Designing a minibinder against an ABC transporter ATPase

An arginine sits in a loop of our target, offering a charged tip, a long stem to pack against and a polar backbone. The target is the ATPase component of an ABC-type multidrug transport system from Slackia heliotrinireducens, or possibly one domain of it.

Target sequence: MSETADDALFAGSMPATAGIREPFATADRLTLRTREGCPYADMTFEIPSGQVTAIRGRSGSGKTALLLTLAGRMSFTDGTLTVLGRTMPKQRRVVARNIGMGLFKGVNDLPANATLASATSAEFSLRAKGASSEKVRDYLREWGLSEVAFAYVRDLSADQLAMFGIALACVGDPQAIVVDNIEYGLMEAHRRRIMNCLSDIAHDRGITVVVGCVSRELSDQADHVIVMG

Our starting binder, 76 residues long: MLEELFENVEKKVKEIGDDFSEVKEALDKLKDYLDDNRYSPEIFKQAVGLTETVPYLLYDPKYFLEKLEELKNRAQ

The predicted pose of the binder on its target:
Amino acid sequence: MSETADDALFAGSMPATAGIREPFATADRLTLRTREGCPYADMTFEIPSGQVTAIRGRSGSGKTALLLTLAGRMSFTDGTLTVLGRTMPKQRRVVARNIGMGLFKGVNDLPANATLASATSAEFSLRAKGASSEKVRDYLREWGLSEVAFAYVRDLSADQLAMFGIALACVGDPQAIVVDNIEYGLMEAHRRRIMNCLSDIAHDRGITVVVGCVSRELSDQADHVIVMG
Amino acid sequence: MLEELFENVEKKVKEIGDDFSEVKEALDKLKDYLDDNRYSPEIFKQAVGLTETVPYLLYDPKYFLEKLEELKNRAQ
Repeated sequence: MSETADDALFAGSMPATAGIREPFATADRLTLRTREGCPYADMTFEIPSGQVTAIRGRSGSGKTALLLTLAGRMSFTDGTLTVLGRTMPKQRRVVARNIGMGLFKGVNDLPANATLASATSAEFSLRAKGASSEKVRDYLREWGLSEVAFAYVRDLSADQLAMFGIALACVGDPQAIVVDNIEYGLMEAHRRRIMNCLSDIAHDRGITVVVGCVSRELSDQADHVIVMG
Repeated sequence: MLEELFENVEKKVKEIGDDFSEVKEALDKLKDYLDDNRYSPEIFKQAVGLTETVPYLLYDPKYFLEKLEELKNRAQ
């Protein structure tokens, strides 16, 4: 397993960061077995840092569970997993603090009366040092959402909701974000636009992006692909 | 034991002022229990969702308590 060149703490190597990037995650036979199901089994993969990785699989194939495991929010039962250089699951809380999470339908749905401004303010309170109303508005402007800042999240178009979920995931300048369900309700042009945004986040800001998807068309736009199922 | 974990989360939510840390800690203990007992993936997802929605307690505590009750019912 051990790659000798990728650890910035590895003594005696040439400057590892100058020529070799440590992967975001390394999994060997990663399995989650529960009382009533096994969302994924025997998953062996490596996810590069600072790139967009797509996890492609059918609905119900365990993509959401795997994304949550990678984000430090859900455990696993067998195999080994390293994320952000941390041994999982023991260091999962450190990992979770450094990985942003988009809007996962049926998991972290926002309250019915949440506005973009109120949800953004709440996210800053949790994942940063809070934010003034001006900072919240400036943040939404950065994401092209200032004109709907006081709209209810439930009234957003599918493309606005997808962009807003990514914006929330990026609060607090995380080292990585996990994103799912971006295909729901989106036409192809909107999906391409969202994937370009994710690519910009990864390549311009150095943030690792892991996105769940169903279609090969979407995964073909990612830098790296992991297939489930 | 499981019932006590749910009751502690509910208590901290009802006591909330401007400090989310006690609710988050109570939720973490609940999640650890669910994980240790290998509850189904759907129950894990609900517990994760509760953790990720803690910031909204200032705006809609009723929503949070409804989700907590839903999880409690499914875990039993």

That arginine is target Arg73, and the binder meets it and its surroundings with helix 2, helix 3 and the loop between them. All structures and outcomes here are computed, with nothing measured in a laboratory. Each round makes replacements in the parent, the best binder so far.

Round 1. Binder Lys45, in helix 3, rests against target Thr64 and Val107, while the binder's loop residue Asp60 has no steady partner. Would you estimate that Lys45Tyr with Asp60Tyr strengthens, weakens or preserves binding?

Prediction: Weakens it, so the parent stays. The variant cannot be placed reliably on the target, leaving no contacts to explain why.

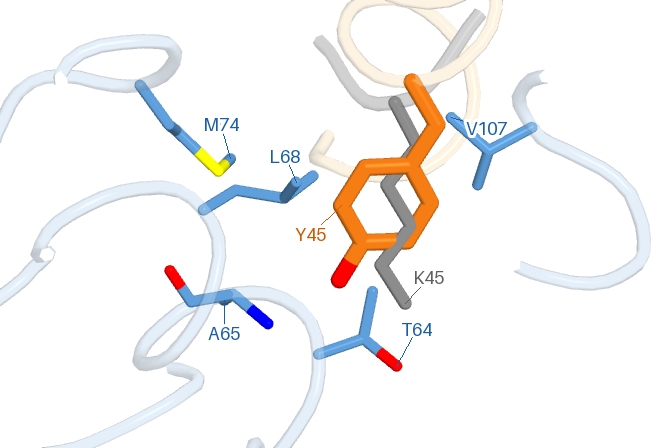
Lys45Tyr, with the old side chain gray, the new one orange, and target Thr64, Met74 and Val107 blue. Only one of the repeated predictions is pictured each time, with dashes for its possible hydrogen bonds; the description keeps to bonds found in a majority of the models.

Round 2 brings Arg38Glu, Ser40Asn and Glu52Asp. In the binder's loop, Arg38 pairs backbones with target Arg35 and touches Thr77, and Ser40 meets target Glu36. In helix 3, Glu52 forms a salt bridge with target Arg73 and touches Met101. Variant and parent bind about equally: true or false?

Prediction: False; the variant binds far worse, with no dependable placement. The shorter aspartate may fall short of target Arg73, but any of the replacements could be responsible.

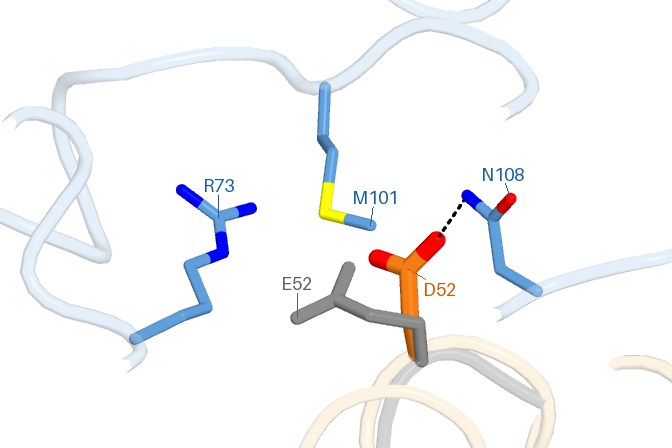
Glu52Asp beside target Arg73, Met101 and Asn108.

Round 3. Binder Asp28, in helix 2, pairs with target Arg93, as binder Glu52 does with target Arg73. Does Asp28Gln with Glu52Trp damage the interface?

Prediction: Yes, binding likely suffers. No clear arrangement emerges, though removing two salt bridges is a plausible cause.

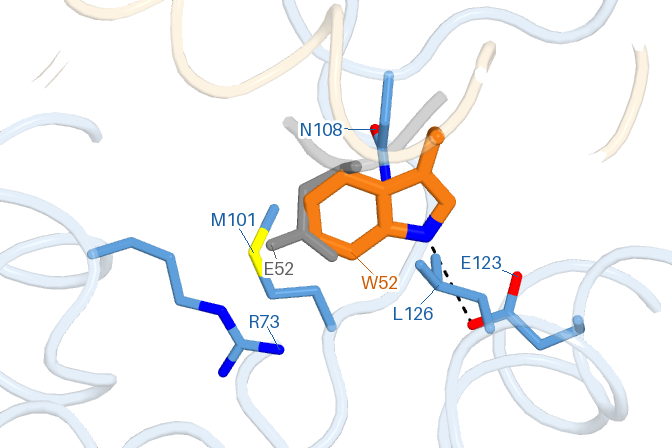
Glu52Trp near target Arg73, Met101 and Glu123.

Round 4. Binder Asp32, in helix 2, forms salt bridges with target Arg92 and Arg93; binder Arg38 and Lys45 sit as before. What happens to affinity with Asp32Tyr, Arg38Gln and Lys45Val?

Prediction: Affinity falls. Lost charge pairing may contribute, but the modelled complex is too uncertain to say.

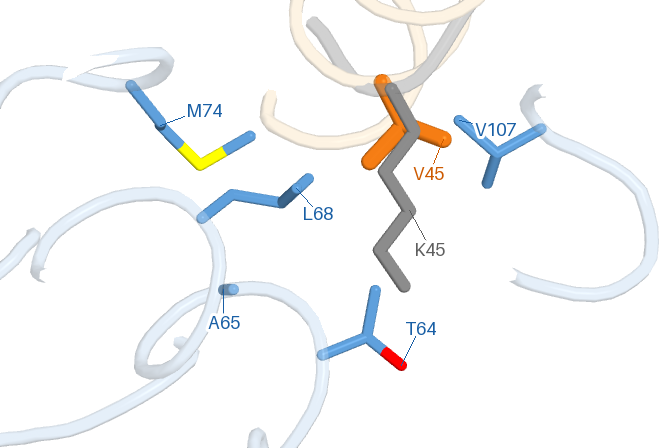
Lys45Val with target Thr64, Leu68 and Val107.

Round 5. On helix 3, binder Tyr56 lies against target Leu110, Pro111, Ala119 and Ala122, and binder Lys45 against target Thr64 and Val107. Does Lys45Arg with Tyr56Glu strengthen, weaken or preserve binding?

Prediction: Weakens it greatly. Without a trustworthy structure, we can only infer that a carboxylate suits this nonpolar patch less than a ring does.

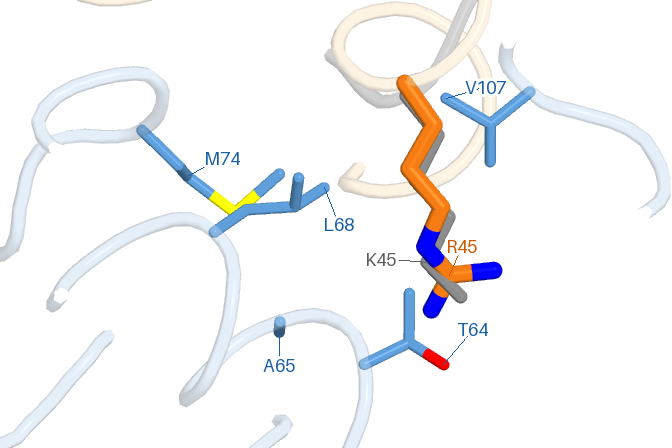
Lys45Arg with target Thr64, Met74 and Val107.

Round 6. Binder Val48, in helix 3, nestles among target Arg73, Met101 and Val107. The Val48Thr variant and the parent bind about equally: true or false?

Prediction: False; the variant binds far better and becomes the parent. Threonine, nearly valine's shape, keeps that packing and adds a hydrogen bond to the backbone of target Arg73, which probably anchors the helix. Elsewhere, binder Lys31 bonds to the same backbone, binder Asp36 pairs with target Arg92, and binder Phe44 reaches target Leu32.

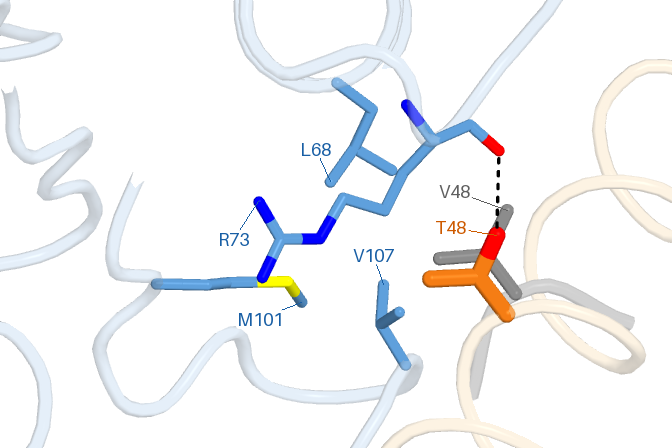
Val48Thr among target Arg73, Met101 and Val107.

Round 7. Binder Lys45 still touches target Thr64 and Val107, and further along helix 3, Pro55 sits against target Ala122 and Leu126. Do Lys45Leu and Pro55Gly harm the interface?

Prediction: Yes, binding likely suffers. Leucine contacts target Met74 and Val107, while glycine only grazes target Ala122. Losing proline's packing and rigidity may be the cost.

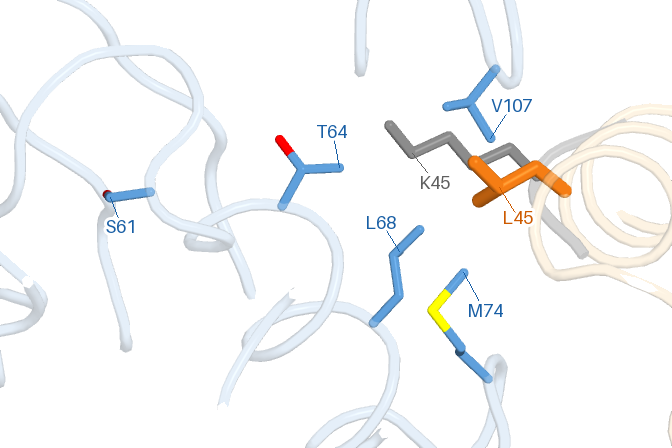
Lys45Leu near target Thr64, Met74 and Val107.

Round 8. Take binder Asp32, paired with target Arg92 and Arg93, and binder Lys45, against target Thr64 and Val107. What happens to affinity with Asp32Tyr and Lys45Met?

Prediction: Affinity falls sharply. Methionine spreads across target Thr64, Ala65, Leu68, Met74 and Val107, while tyrosine leans on both arginines without salt bridges. Binder Tyr63 also loses a hydrogen bond to the backbone of target Asp109. Extra packing apparently cannot repay the lost polar interactions.

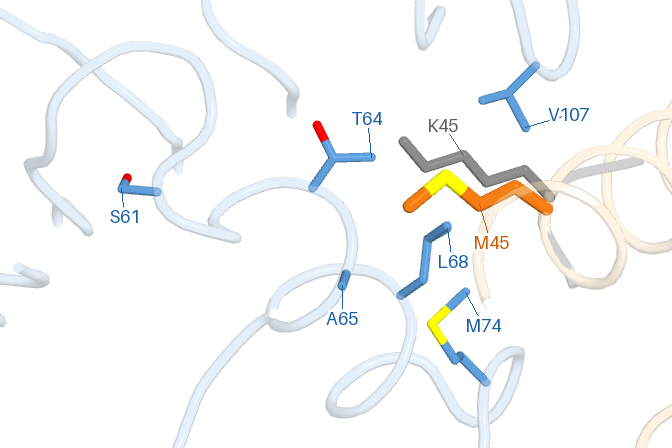
Lys45Met among target Thr64, Ala65, Leu68, Met74 and Val107.

Round 9. In helix 2, binder Lys31 bonds to target Arg73's backbone, and binder Asp35 touches target Ser75 and pairs with Arg92. Binder Lys45 sits as before. Do Lys31Ser, Asp35His and Lys45Leu strengthen, weaken or preserve binding?

Prediction: They weaken it. Serine merely brushes target Arg92, histidine meets target Met74 and bonds to Ser75's backbone, and leucine keeps only target Val107. Loosening the hold on both arginines may outweigh the new bond.

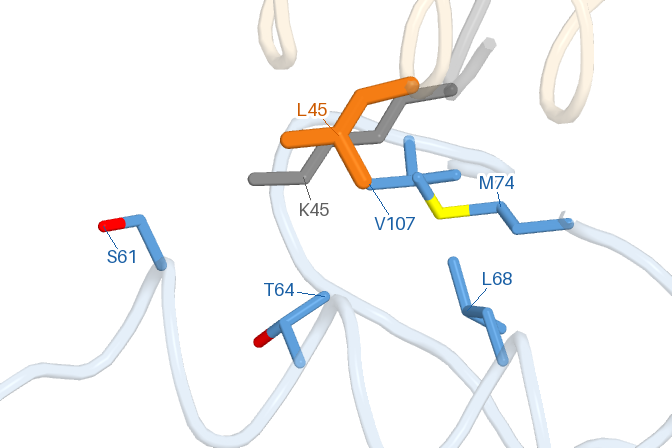
Lys45Leu beside target Thr64, Leu68 and Val107.

Round 10. Binder Glu52 pairs with target Arg73 but also lies near the like-charged target Glu123. Binder Arg74, in helix 4, skims target Glu36. Glu52Gln with Arg74Leu leaves binding about the same: true or false?

Prediction: False; the variant binds far worse. It finds no convincing position on the target, so the cause remains open.

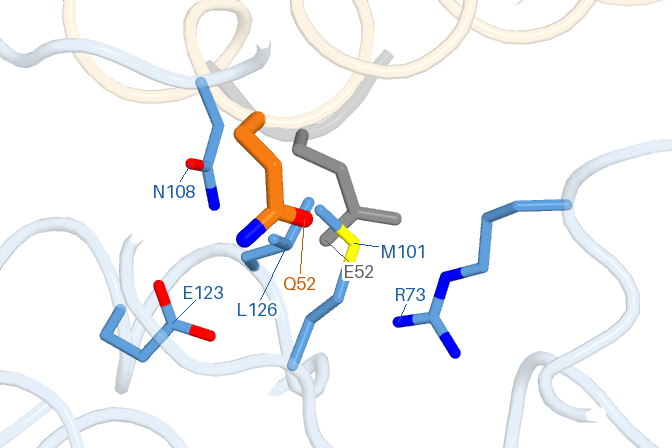
Glu52Gln with target Arg73, Met101 and Glu123.

Round 11. Binder Lys29, in helix 2, hardly reaches target Arg93. Binder Tyr63, in helix 4, bonds to target Asp109's backbone and touches Pro111, and binder Glu52 still pairs with target Arg73. Do Lys29Asp, Glu52Gln and Tyr63Trp damage the interface?

Prediction: No, they likely benefit binding, and all three carry forward. Aspartate forms a salt bridge with target Arg93, and tryptophan covers target Leu110 and Pro111. Glutamine hydrogen bonds to target Arg73 with no charge to repel Glu123. We cannot divide the credit, but Glu52Gln is tolerated here, suggesting that Arg74Leu or the combination caused the previous drop.

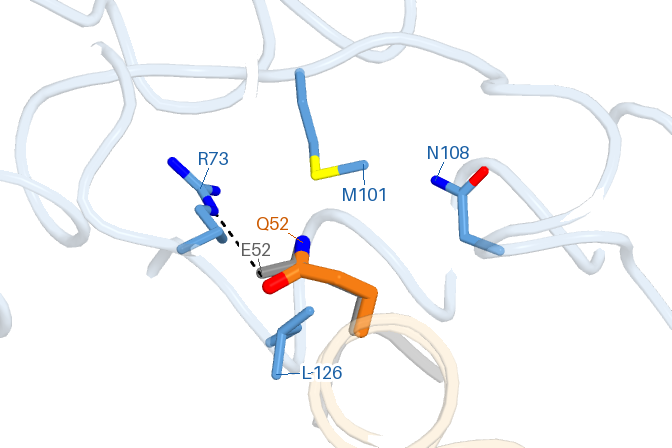
Glu52Gln beside target Arg73, Met101 and Asn108.

Round 12. Binder Asp35 touches target Ser75, binder Arg38 holds target Arg35 and Thr77, and binder Tyr56 covers target Leu110, Pro111, Ala114 and Ala122. What happens to affinity with Asp35Asn, Arg38Val and Tyr56Asn?

Prediction: Affinity falls steeply, and no reliable complex emerges. As in round 5, taking the ring off the nonpolar patch is a reasonable suspect, though never tested alone.

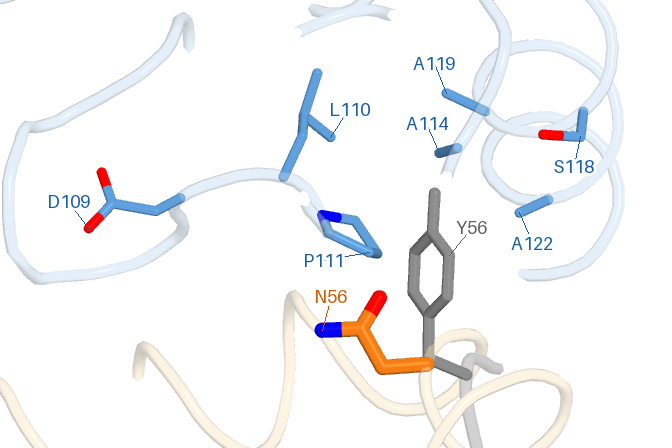
Tyr56Asn near target Leu110, Pro111, Ala114 and Ala122.

Round 13. Binder Asp28 now bonds through its backbone to target Arg93, and binder Pro41, in helix 3, touches target Thr34 and Pro39. Does Asp28Phe with Pro41Glu strengthen, weaken or preserve binding?

Prediction: Strengthens it, giving a new parent. Phenylalanine keeps the backbone bond and lies against target Arg93, which gains a salt bridge from binder Glu25. The new glutamate touches only target Pro39. Fuller enclosure of the arginine may explain the gain, though neither replacement is isolated.

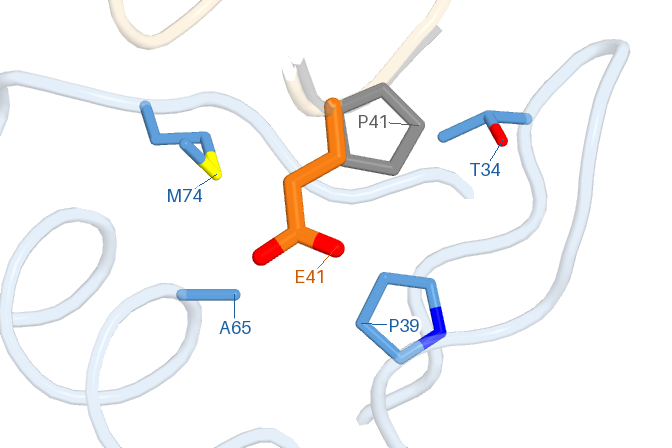
Pro41Glu with target Thr34 and Pro39.

Round 14. Binder Arg38 bonds to the backbones of target Arg33 and Arg35 and touches Thr77. The Arg38Glu variant and the parent bind about equally: true or false?

Prediction: False; the variant binds worse. Glutamate only brushes target Arg35, although binder Tyr39 takes over the backbone pairing. An acid looks attractive near arginines, but this spot seems to favor a side chain that donates hydrogen bonds.

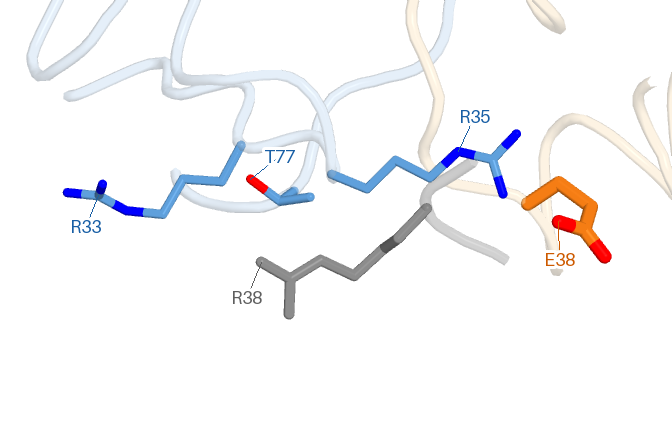
Arg38Glu beside target Arg33, Arg35 and Thr77.

Round 15. Along the binder's helix 2, Lys24 touches target Leu126, Glu25 pairs with target Arg93, and Lys31 bonds to target Arg73's backbone. Do Lys24Ser, Glu25Val and Lys31Glu damage the interface?

Prediction: Yes, binding likely suffers badly. The variant's placement is uncertain, but all three interactions are plausibly lost.

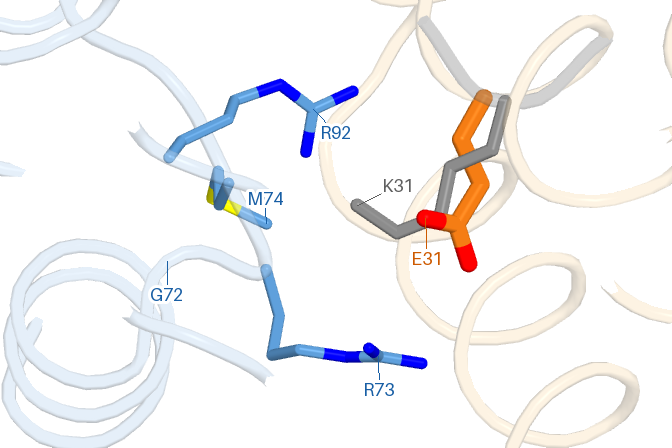
Lys31Glu near target Gly72, Arg73 and Arg92.

The best design comes from round 13 and is predicted to bind far better than the start. It carries Asp28Phe, Lys29Asp, Pro41Glu, Val48Thr, Glu52Gln and Tyr63Trp.

Its sequence: MLEELFENVEKKVKEIGDDFSEVKEALFDLKDYLDDNRYSEEIFKQATGLTQTVPYLLYDPKWFLEKLEELKNRAQ

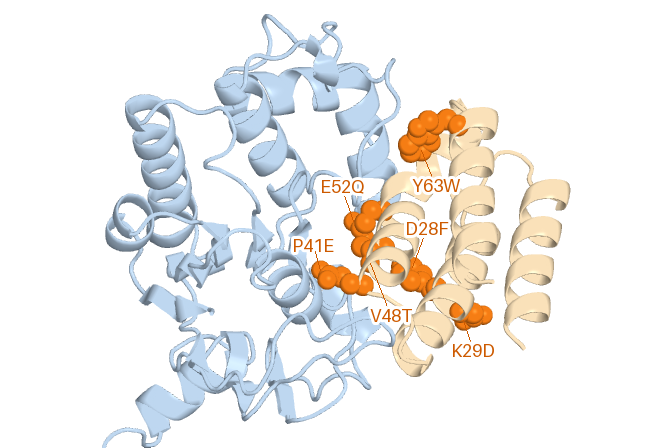
The whole final complex, with the target pale blue, the binder pale orange and side chains that differ from the start as orange spheres.

So what does this target want? The predictions favor hydrogen bonds to target Arg73, most clearly from a small hydroxyl-bearing side chain, binder Thr48, accompanied by Lys31 and Gln52. They favor acids at binder positions 25, 29, 32 and 36 facing target Arg92 and Arg93, with binder Phe28 alongside, and an arginine at binder position 38 against the target's loop backbone. Binder Pro55, Tyr56 and Trp63 supply rings for the nonpolar surface around target Leu110, Pro111 and Ala122.

The predictions argue against glutamate at binder position 38 and, less directly, against removing the acid at 32 or the ring at 56. Every variant replacing binder Lys31 or Lys45 also fares worse, but always alongside other replacements, so keeping those lysines is a cautious choice whose necessity remains untested.